Substitutions in a minibinder designed against a DUF421 domain-containing protein

The binder covered a surface of helices and loops on its target, a DUF421 domain-containing protein from Paenibacillaceae. An exposed loop of hydrophobic and acidic residues lay there alongside a polar helical patch and a helix bearing arginines. All structures and effects described here were computed, and none was confirmed by experiment.

Target sequence (possibly one domain of the protein): MSETIVKLSQNNALMVEQLRQKGLSDEQIVNDAIARTLPVDDSMFEFDYNELSNFVEQELSTLQSALRDGYQIKYNTIRGIRCWILIVFEQDPVLVFDAGKEAVYATLNKTQQQQLQQVLSHGWQLSVLNEETGEIVIKPIG

Starting sequence of the 75-residue binder: SELEEEVKEAKEYISFFKKNRSSLSEDERNDFYQFIYLYSKVVENGPSASARTLREFRFFLEIFREVYERVKAAQ

Predicted starting complex, target first:
């Protein structure tokens, strides 16, 4: 009944989302990854999309499922969560990376909160600090 | 200035690791993307960069100075 949501590495998730921001459709992402014709990344990150093509050679159905049905990130870090928010929502969250106090603070509307909640790895919790403003915090559980 | 020297140093590490991504662990790869982002903010804002941005930038600069020394020593 319930289908397990596939997992992507943090790096693969960032690459997929950067390609979406560049304007590629999900079908284009898959087809161009297979053909090794993904565009050269002109973002400040200069992602090497050959890494995504290498992933597809081994895990095509995983990428297809992730694009069609969504994905969870396998192992988040607060730094990876920040990068994901930067790419997907074009917002610069506040990062606290002191040991024992790790957190990401952002202001996201409800739709954005749902998108982020969907991809967060096990062990990360999104809490709403202010319902009216959309201020949220993401912290490790426990 | 000190910041100008740090930016120059950071640029060197960023250029190096863009060409040598396989030398970075997965965690270091994620840290690298943060370093690039913070570098771009520092370059863009210069003296107007926030204290938090500068502190974060310097934190990652120190990390990548150490990673660079490690990777060069292994060559």
């Amino acid at each position: 009944m319930s289908e397990t949501i596939v997992k992507l590495s943090q790096n693969n998730a960032l690459m997929v989302e950067q390609l979406r921001q560049k304007g590629l459709s999900d079908e284009q992402i898959v087809n161009d990854a297979i053909a090794r014709t993904l565009p050269v990344d002109d973002s400040m990150f200069e992602f090497d999309y050959n890494e995504l093509s290498n992933f597809v050679e081994q895990e095509l159905s995983t990428l297809q499922s992730a694009l069609r049905d969504g994905y969870q990130i396998k192992y988040n870090t607060i730094r990876g969560i920040r990068c994901w928010i930067l790419i997907v929502f074009e917002q610069d969250p506040v990062l606290v990376f002191d040991a024992g106090k790790e957190a990401v603070y952002a202001t996201l509307n409800k739709t954005q909160q749902q998108q982020l909640q969907q991809v967060l790895s096990h062990g990360w919790q999104l809490s709403v600090l202010n319902e009216e403003t959309g201020e949220i915090v993401i912290k490790p559980i426990g | 200035s000190e910041l100008e020297e740090e930016v120059k140093e950071a640029k060197e590490y960023i250029s190096f690791f863009k060409k040598n991504r396989s030398s970075l662990s997965e965690d270091e790869r994620n840290d690298f993307y943060q370093f690039i982002y913070l570098y771009s903010k520092v370059v863009e804002n210069g003296p107007s960069a926030s204290a938090r941005t500068l502190r974060e930038f310097r934190f990652f600069l120190e990390i990548f100075r150490e990673v660079y020394e490690r990777v060069k020593a292994a060559q």

In the starting model, the binder's second helix ran across the target, meeting Gln10 and Asn11, the loop from Met44 to Phe47, and Arg79, Arg82 and Asp92. Its first helix reached target Glu46, and its third lay against target Arg79, Arg82 and Phe97. Each mutant was compared with the parent sequence, meaning the best design at that point.

(1) The I36L mutant was predicted to be a weaker binder than the parent sequence. Ile36, in the binder's second helix, had rested on target Met44 and Phe45, whereas the leucine version could not be placed reliably on the target. Leucine is equally hydrophobic but branches farther from the backbone, so the fit against this loop may have depended on shape. Ile36 was kept.

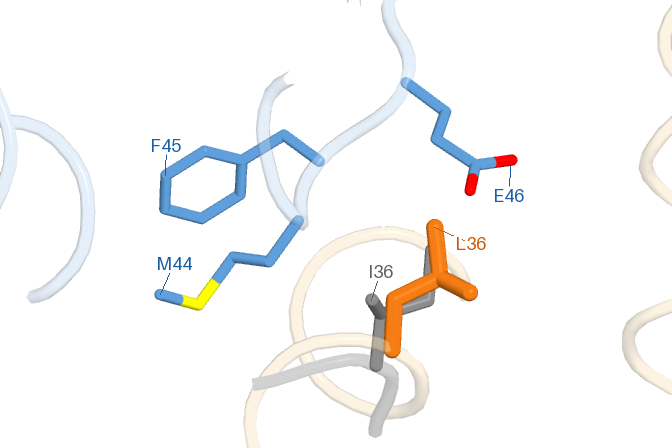
I36L beside target Met44, Phe45 and Glu46, with the old side chain in gray, the new one in orange and target residues in blue. Throughout, dashed lines are the polar contacts of just the one model drawn; a bond that most other predictions lack is treated as absent in the text.

(2) R29S, compared with the parent sequence, was predicted to enhance affinity. Arg29, early in the second helix, had formed a salt bridge with target Glu51; serine instead hydrogen-bonded to target Asn11. Binder Arg21 took over Glu51, giving up its bond to the target's Glu46 backbone. Binder Tyr33 traded its hydrogen bond to Asn11 and its contact with Leu14 for packing on Asn11 and Met15. The gain may have come from this wider rearrangement, and R29S was carried forward.

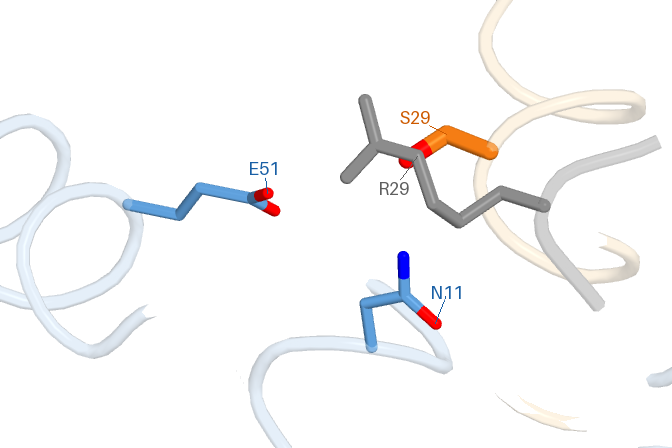
R29S with target Asn11 and Glu51.

(3) The modelled effect of Q34V on binding was a large reduction. Gln34, midway along the second helix, had lain against target Arg79 and Cys83, and with valine no dependable complex emerged. A short, branched side chain probably could not span the same distance, and valine is also less favorable in a helix. The substitution was discarded.

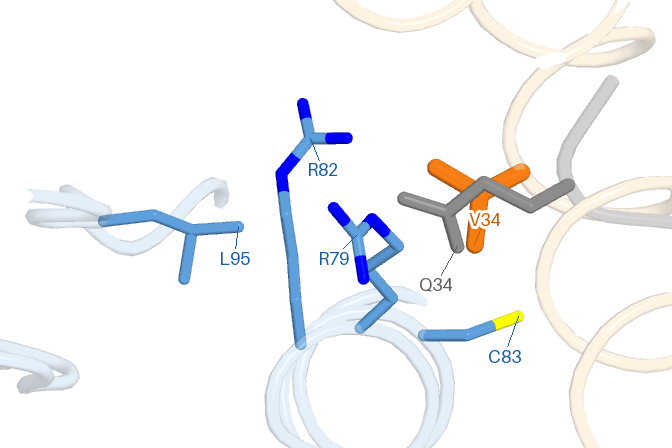
Q34V with target Arg79, Arg82, Cys83 and Leu95.

(4) Introducing Y33H was expected to lower binding sharply. Tyr33 of the second helix had nestled among target Asn11, Met15, Phe45, Glu46, Phe47 and Glu51, hydrogen-bonding to Glu51 and the backbone of Asp48. The histidine mutant had no well-defined binding mode. Its smaller ring presumably could not both fill this site and reach the polar partners, so tyrosine stayed.

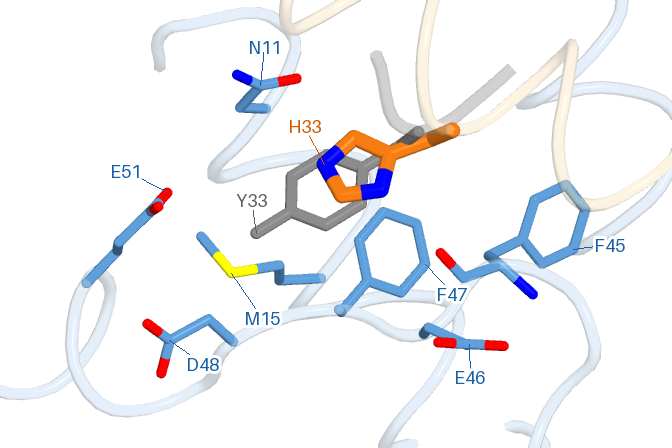
Y33H among target Asn11, Met15, Phe45 to Asp48, and Glu51.

(5) The model suggested that S29A left affinity far lower than in the parent sequence. Alanine removed the binder hydroxyl at the position that had hydrogen-bonded to target Asn11, and the placement of the binder became uncertain. Since alanine is small and suits a helix, the result pointed to a need for a polar contact here. Ser29 was retained.

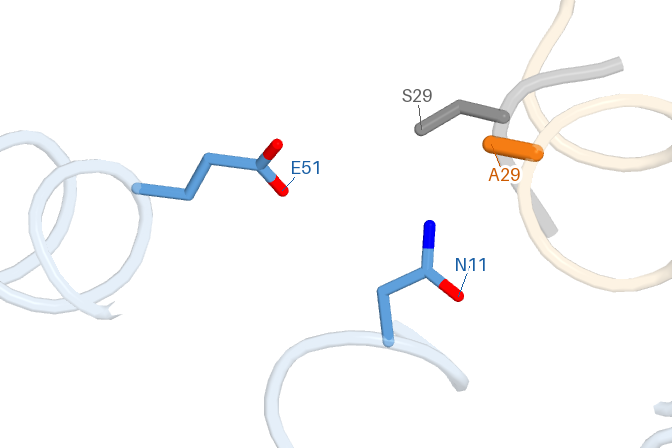
S29A near target Asn11 and Glu51.

(6) In the model, S29Y appeared to leave the binder much worse at binding the target. A large aromatic group replaced the serine that had bonded to target Asn11, and no credible pose was found. Tyrosine also carries a hydroxyl, but holds it at the end of a rigid ring that may have been hard to accommodate one turn from binder Tyr33. The parent sequence was unchanged.

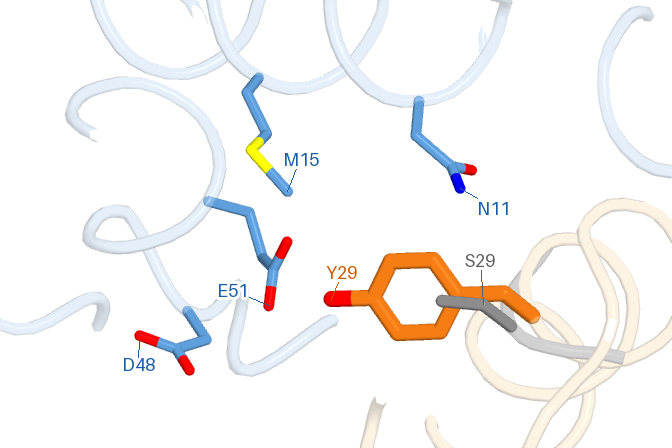
S29Y with target Asn11, Met15, Asp48 and Glu51.

(7) The F59I mutant was computed to be about the same as the parent sequence in binding. Phe59, in the binder's third helix, had only grazed target Arg79 in this parent, and isoleucine made no lasting contact with the target. Little seemed to be lost by removing a ring that was scarcely engaged. The substitution was not adopted.

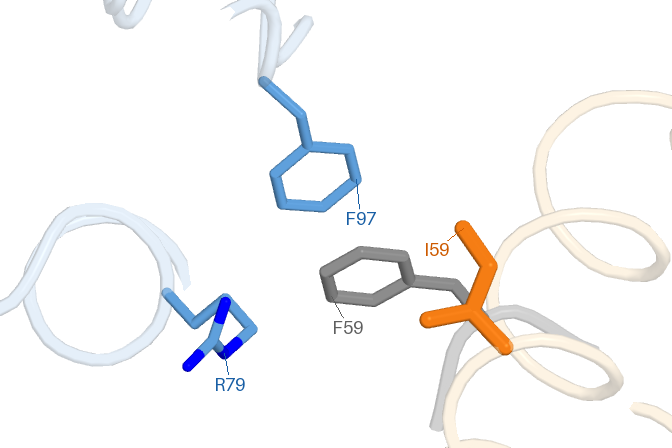
F59I with target Arg79 and Phe97.

(8) F59K was predicted to enhance affinity relative to the parent sequence. Where phenylalanine had brushed target Arg79, lysine lay against target Phe97, a contact suited to its long hydrocarbon stem. Binder Arg52 also lost both an unfavorable approach to target Arg82 and a salt bridge with target Asp92. Either the new packing or the relief of repulsion could have contributed. F59K joined R29S in the parent sequence.

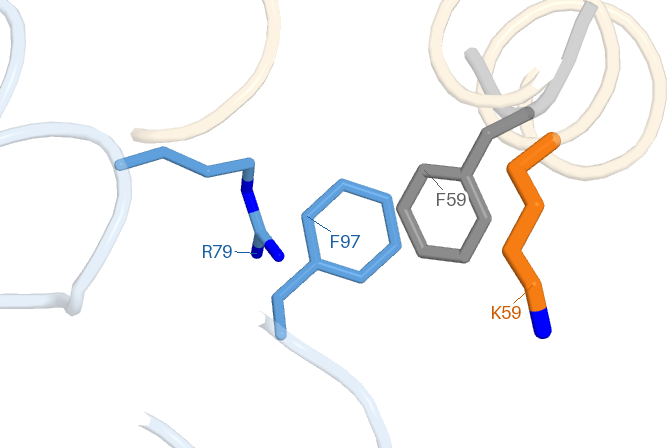
F59K with target Arg79 and Phe97.

(9) What K18E did to predicted binding was reduce it severely. Lys18, in the binder's first helix, had formed a salt bridge with target Glu46, and after the charge reversal the binder had no convincing position on the target. Glutamate would both remove that attraction and bring a negative charge toward an acidic loop, which plausibly explained the loss. Lys18 was kept.

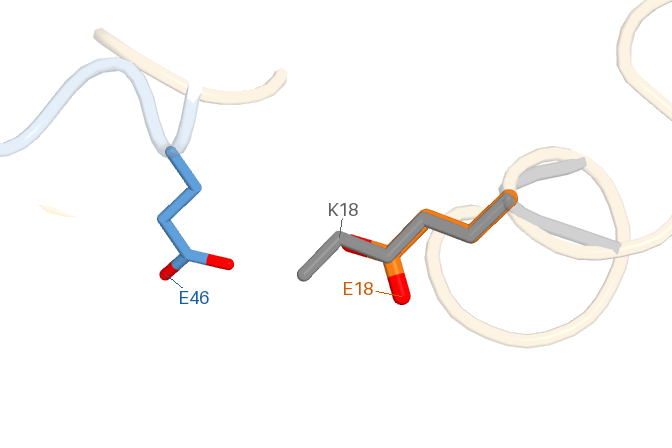
K18E beside target Glu46, with the mutant laid onto the earlier design's pose.

(10) Introducing Y33L was predicted to lower binding greatly. Binder Tyr33 had combined packing on target Asn11, Met15, Glu46, Phe47 and Glu51 with hydrogen bonds to Glu51 and the Asp48 backbone. The leucine mutant could not be docked with any certainty. Leucine is shorter and has no polar group, suggesting that hydrophobicity alone did not satisfy this site. It was rejected.

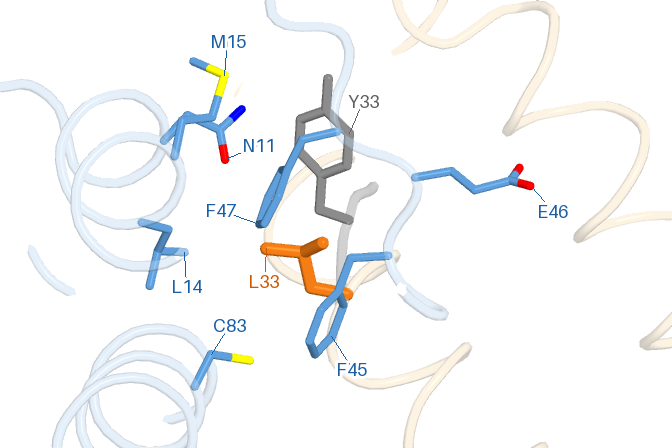
Y33L among target Asn11, Leu14, Met15, Phe45 to Phe47, and Cys83.

(11) The model suggested that S29D left affinity much lower than before. In this parent, binder Ser29 had been linked to target Asn11 through a backbone hydrogen bond, and with aspartate the complex was poorly defined. Although small and polar, the aspartate side chain normally cannot donate a hydrogen bond, and it may have been repelled by nearby target Glu51. Serine remained.

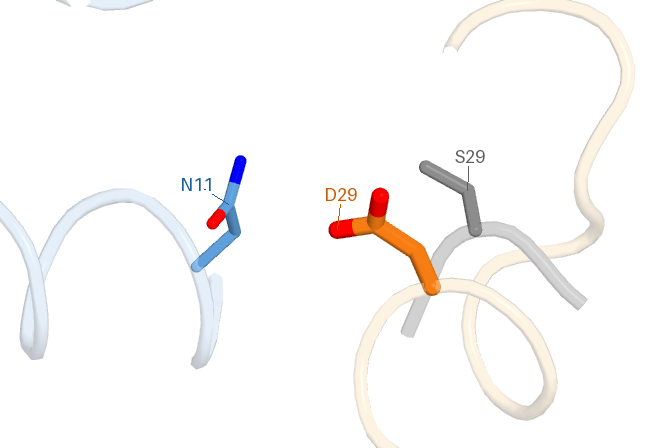
S29D beside target Asn11.

(12) In the model, S40N appeared to leave the binder far better at binding the target. Ser40, late in the second helix, had packed on target Met44 and hydrogen-bonded to its backbone. Asparagine kept both interactions and added a hydrogen bond to target Glu46. Elsewhere, binder Tyr37 gained a backbone-to-backbone bond with Met44, Arg52 regained its salt bridge with target Asp92, and Ser29 bonded to target Asn11 through side chains rather than backbone. The longer amide probably tied the helix more closely to the target's loop, and S40N was carried forward.

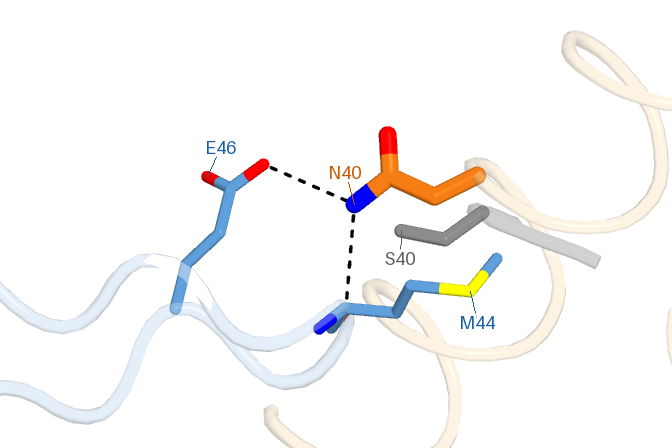
S40N with target Met44 and Glu46.

(13) The E26A mutant was predicted to differ little from the parent sequence in binding. Glu26, near the start of the binder's second helix, had made only glancing contact with target Ser9 and Asn11, and alanine made none that persisted. The position appeared to lie at the rim of the interface, where the carboxylate contributed little. Glu26 was left in place.

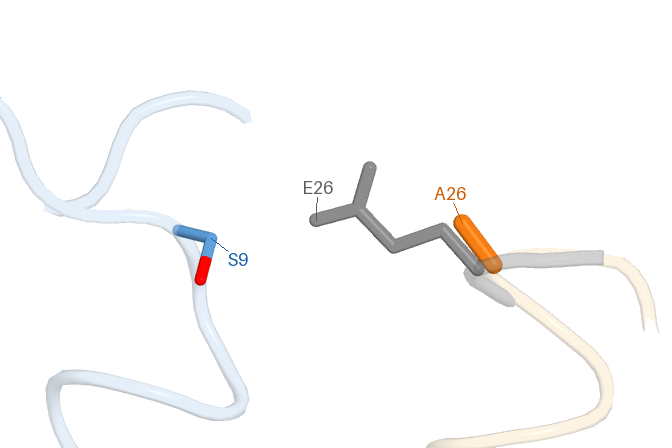
E26A near target Ser9.

(14) K59F, which restored the starting residue, was predicted to preserve affinity. Both lysine and phenylalanine at this third-helix position packed on target Phe97. The earlier advantage of lysine thus did not recur with binder Asn40 present, perhaps because the phenylalanine now reached Phe97 too. That contact may have mattered more than the positive charge. The parent sequence kept Lys59.

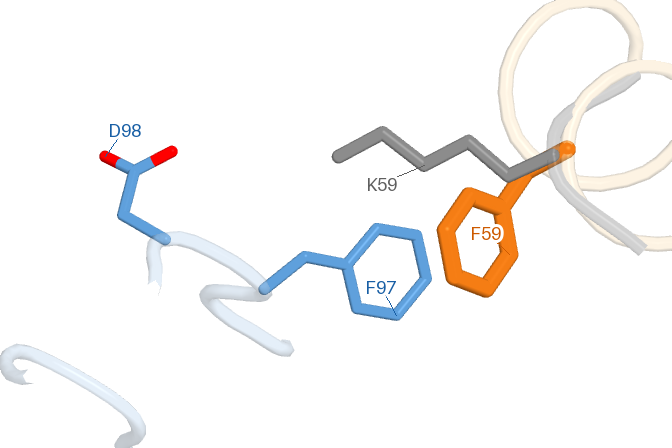
K59F with target Phe97 and Asp98.

(15) The computed effect of Y33I on binding was a steep reduction. Isoleucine packed on target Phe45 and Phe47, but lacked the tyrosine's contacts with Asn11, Met15, Glu46 and Glu51 and its bond to the Asp48 backbone. Along the same helix, binder Ser29 lost its bond to Asn11, Gln34 its packing on Cys83, and Tyr37 its backbone bond to Met44. These losses suggested that Tyr33 helped to seat the whole helix, and it was retained.

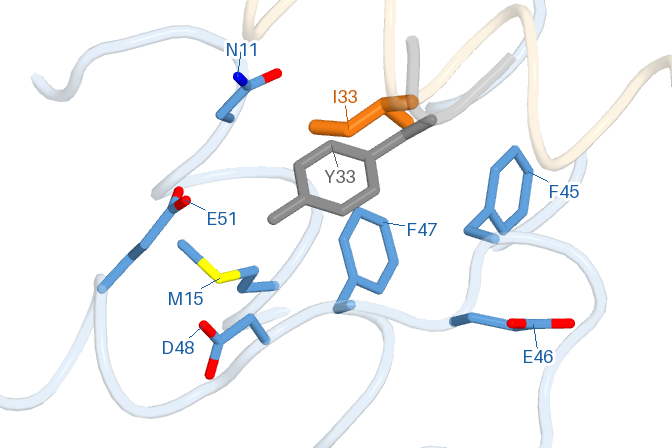
Y33I among target Asn11, Met15, Phe45 to Asp48, and Glu51.

(16) Introducing S29R, a return to the starting residue, was expected to leave binding essentially intact. Arginine exchanged the serine's hydrogen bond to target Asn11 for a salt bridge with target Glu51. Binder Arg21 gained packing and a salt bridge with target Asp48, and Glu26 gained a backbone hydrogen bond with Asn11, while Tyr33 stopped packing on Asn11. These changes apparently balanced, so the earlier preference for serine seemed to depend on the rest of the sequence. Ser29 stayed.

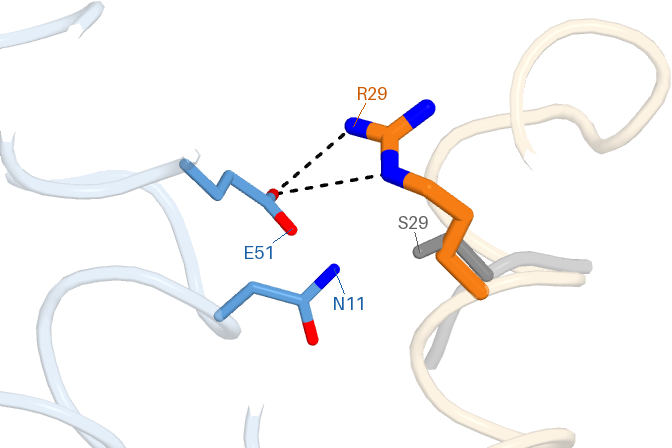
S29R with target Asn11 and Glu51.

(17) The model suggested that S29Q left affinity about where it was. Glutamine only skimmed target Asn11 and Glu51, without the serine's hydrogen bond, while binder Arg21 formed a salt bridge with target Asp48 that may have compensated. The bond from position 29 to Asn11 was therefore dispensable in this parent. The contacts did not fully explain why glutamine was tolerated when alanine, in an earlier parent, was not. The substitution was not adopted.

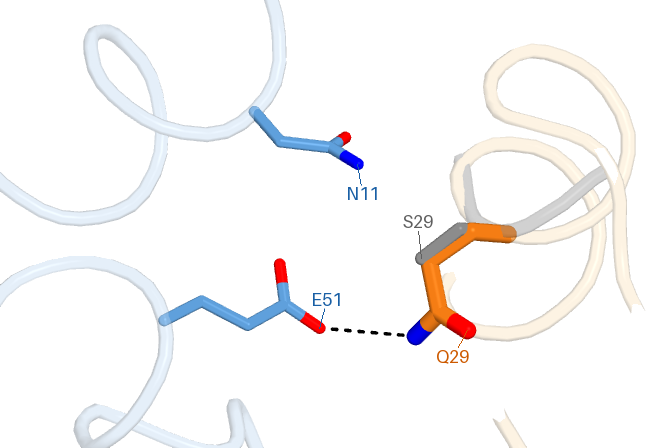
S29Q with target Asn11 and Glu51.

(18) In the model, Y33H, now made in the parent sequence containing Lys59 and Asn40, appeared to leave the binder far worse at binding. Histidine packed on target Phe47 and hydrogen-bonded to the backbone of Phe45 and Glu46, but missed the tyrosine's partners Asn11, Met15, Asp48 and Glu51. Binder Ser29 also lost its bond to Asn11, and Arg52 its salt bridge with target Asp92. The new hydrogen bonds apparently could not make up for the shorter reach, and Tyr33 was kept.

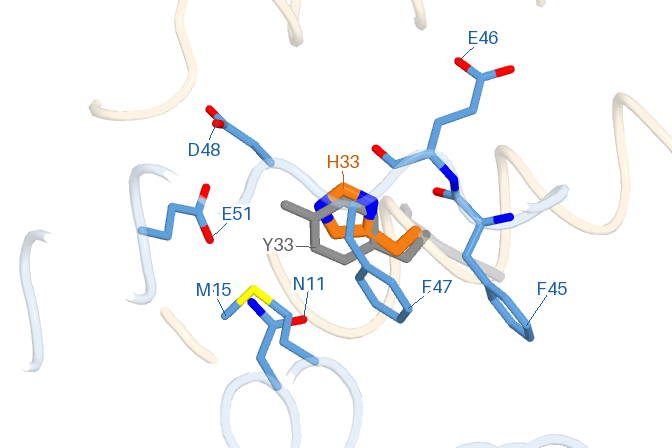
Y33H among target Asn11, Met15, Phe45 to Asp48, and Glu51.

The best design overall was mutant 12, which carried R29S, F59K and S40N. It was predicted to bind far better than the starting design, with a confidently modelled interface.

Final sequence: SELEEEVKEAKEYISFFKKNRSSLSEDESNDFYQFIYLYNKVVENGPSASARTLREFRKFLEIFREVYERVKAAQ

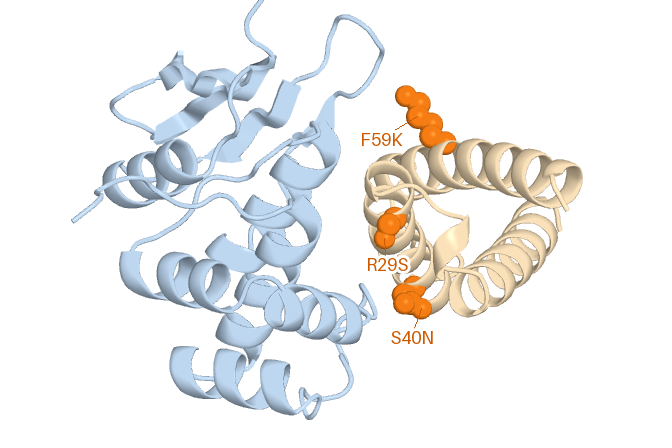
The whole final complex, with the target in pale blue, the binder in pale orange and side chains that differ from the start as orange spheres.

The predictions favored a binder whose second helix carried most of the interface. They called for tyrosine at position 33, packing between target Met15 and Phe47 while hydrogen-bonding to Glu51 and the Asp48 backbone; histidine, leucine and isoleucine all fared far worse. Against the target's Met44 to Glu46 loop, they favored asparagine over serine at binder position 40, isoleucine over leucine at 36, and lysine rather than glutamate at 18. Glutamine at 34 suited target Arg79 and Cys83 much better than valine did.

At binder position 29, the predictions favored a polar, non-acidic, non-aromatic side chain. Serine, arginine and glutamine were comparable once Asn40 was present, whereas alanine, tyrosine and aspartate had scored as much weaker in earlier parents. Position 59 accepted lysine or phenylalanine against target Phe97, and position 26 tolerated alanine. The final model also paired binder Arg21 with target Glu51, Asp31 with Arg79, Glu56 with Arg82, and Lys41 and Arg52 with Asp92, although these binder positions were not varied. The changes most clearly to be avoided, on these predictions, were shortening the side chains at 33 and 34 and placing acidic residues opposite target Glu46 or Glu51.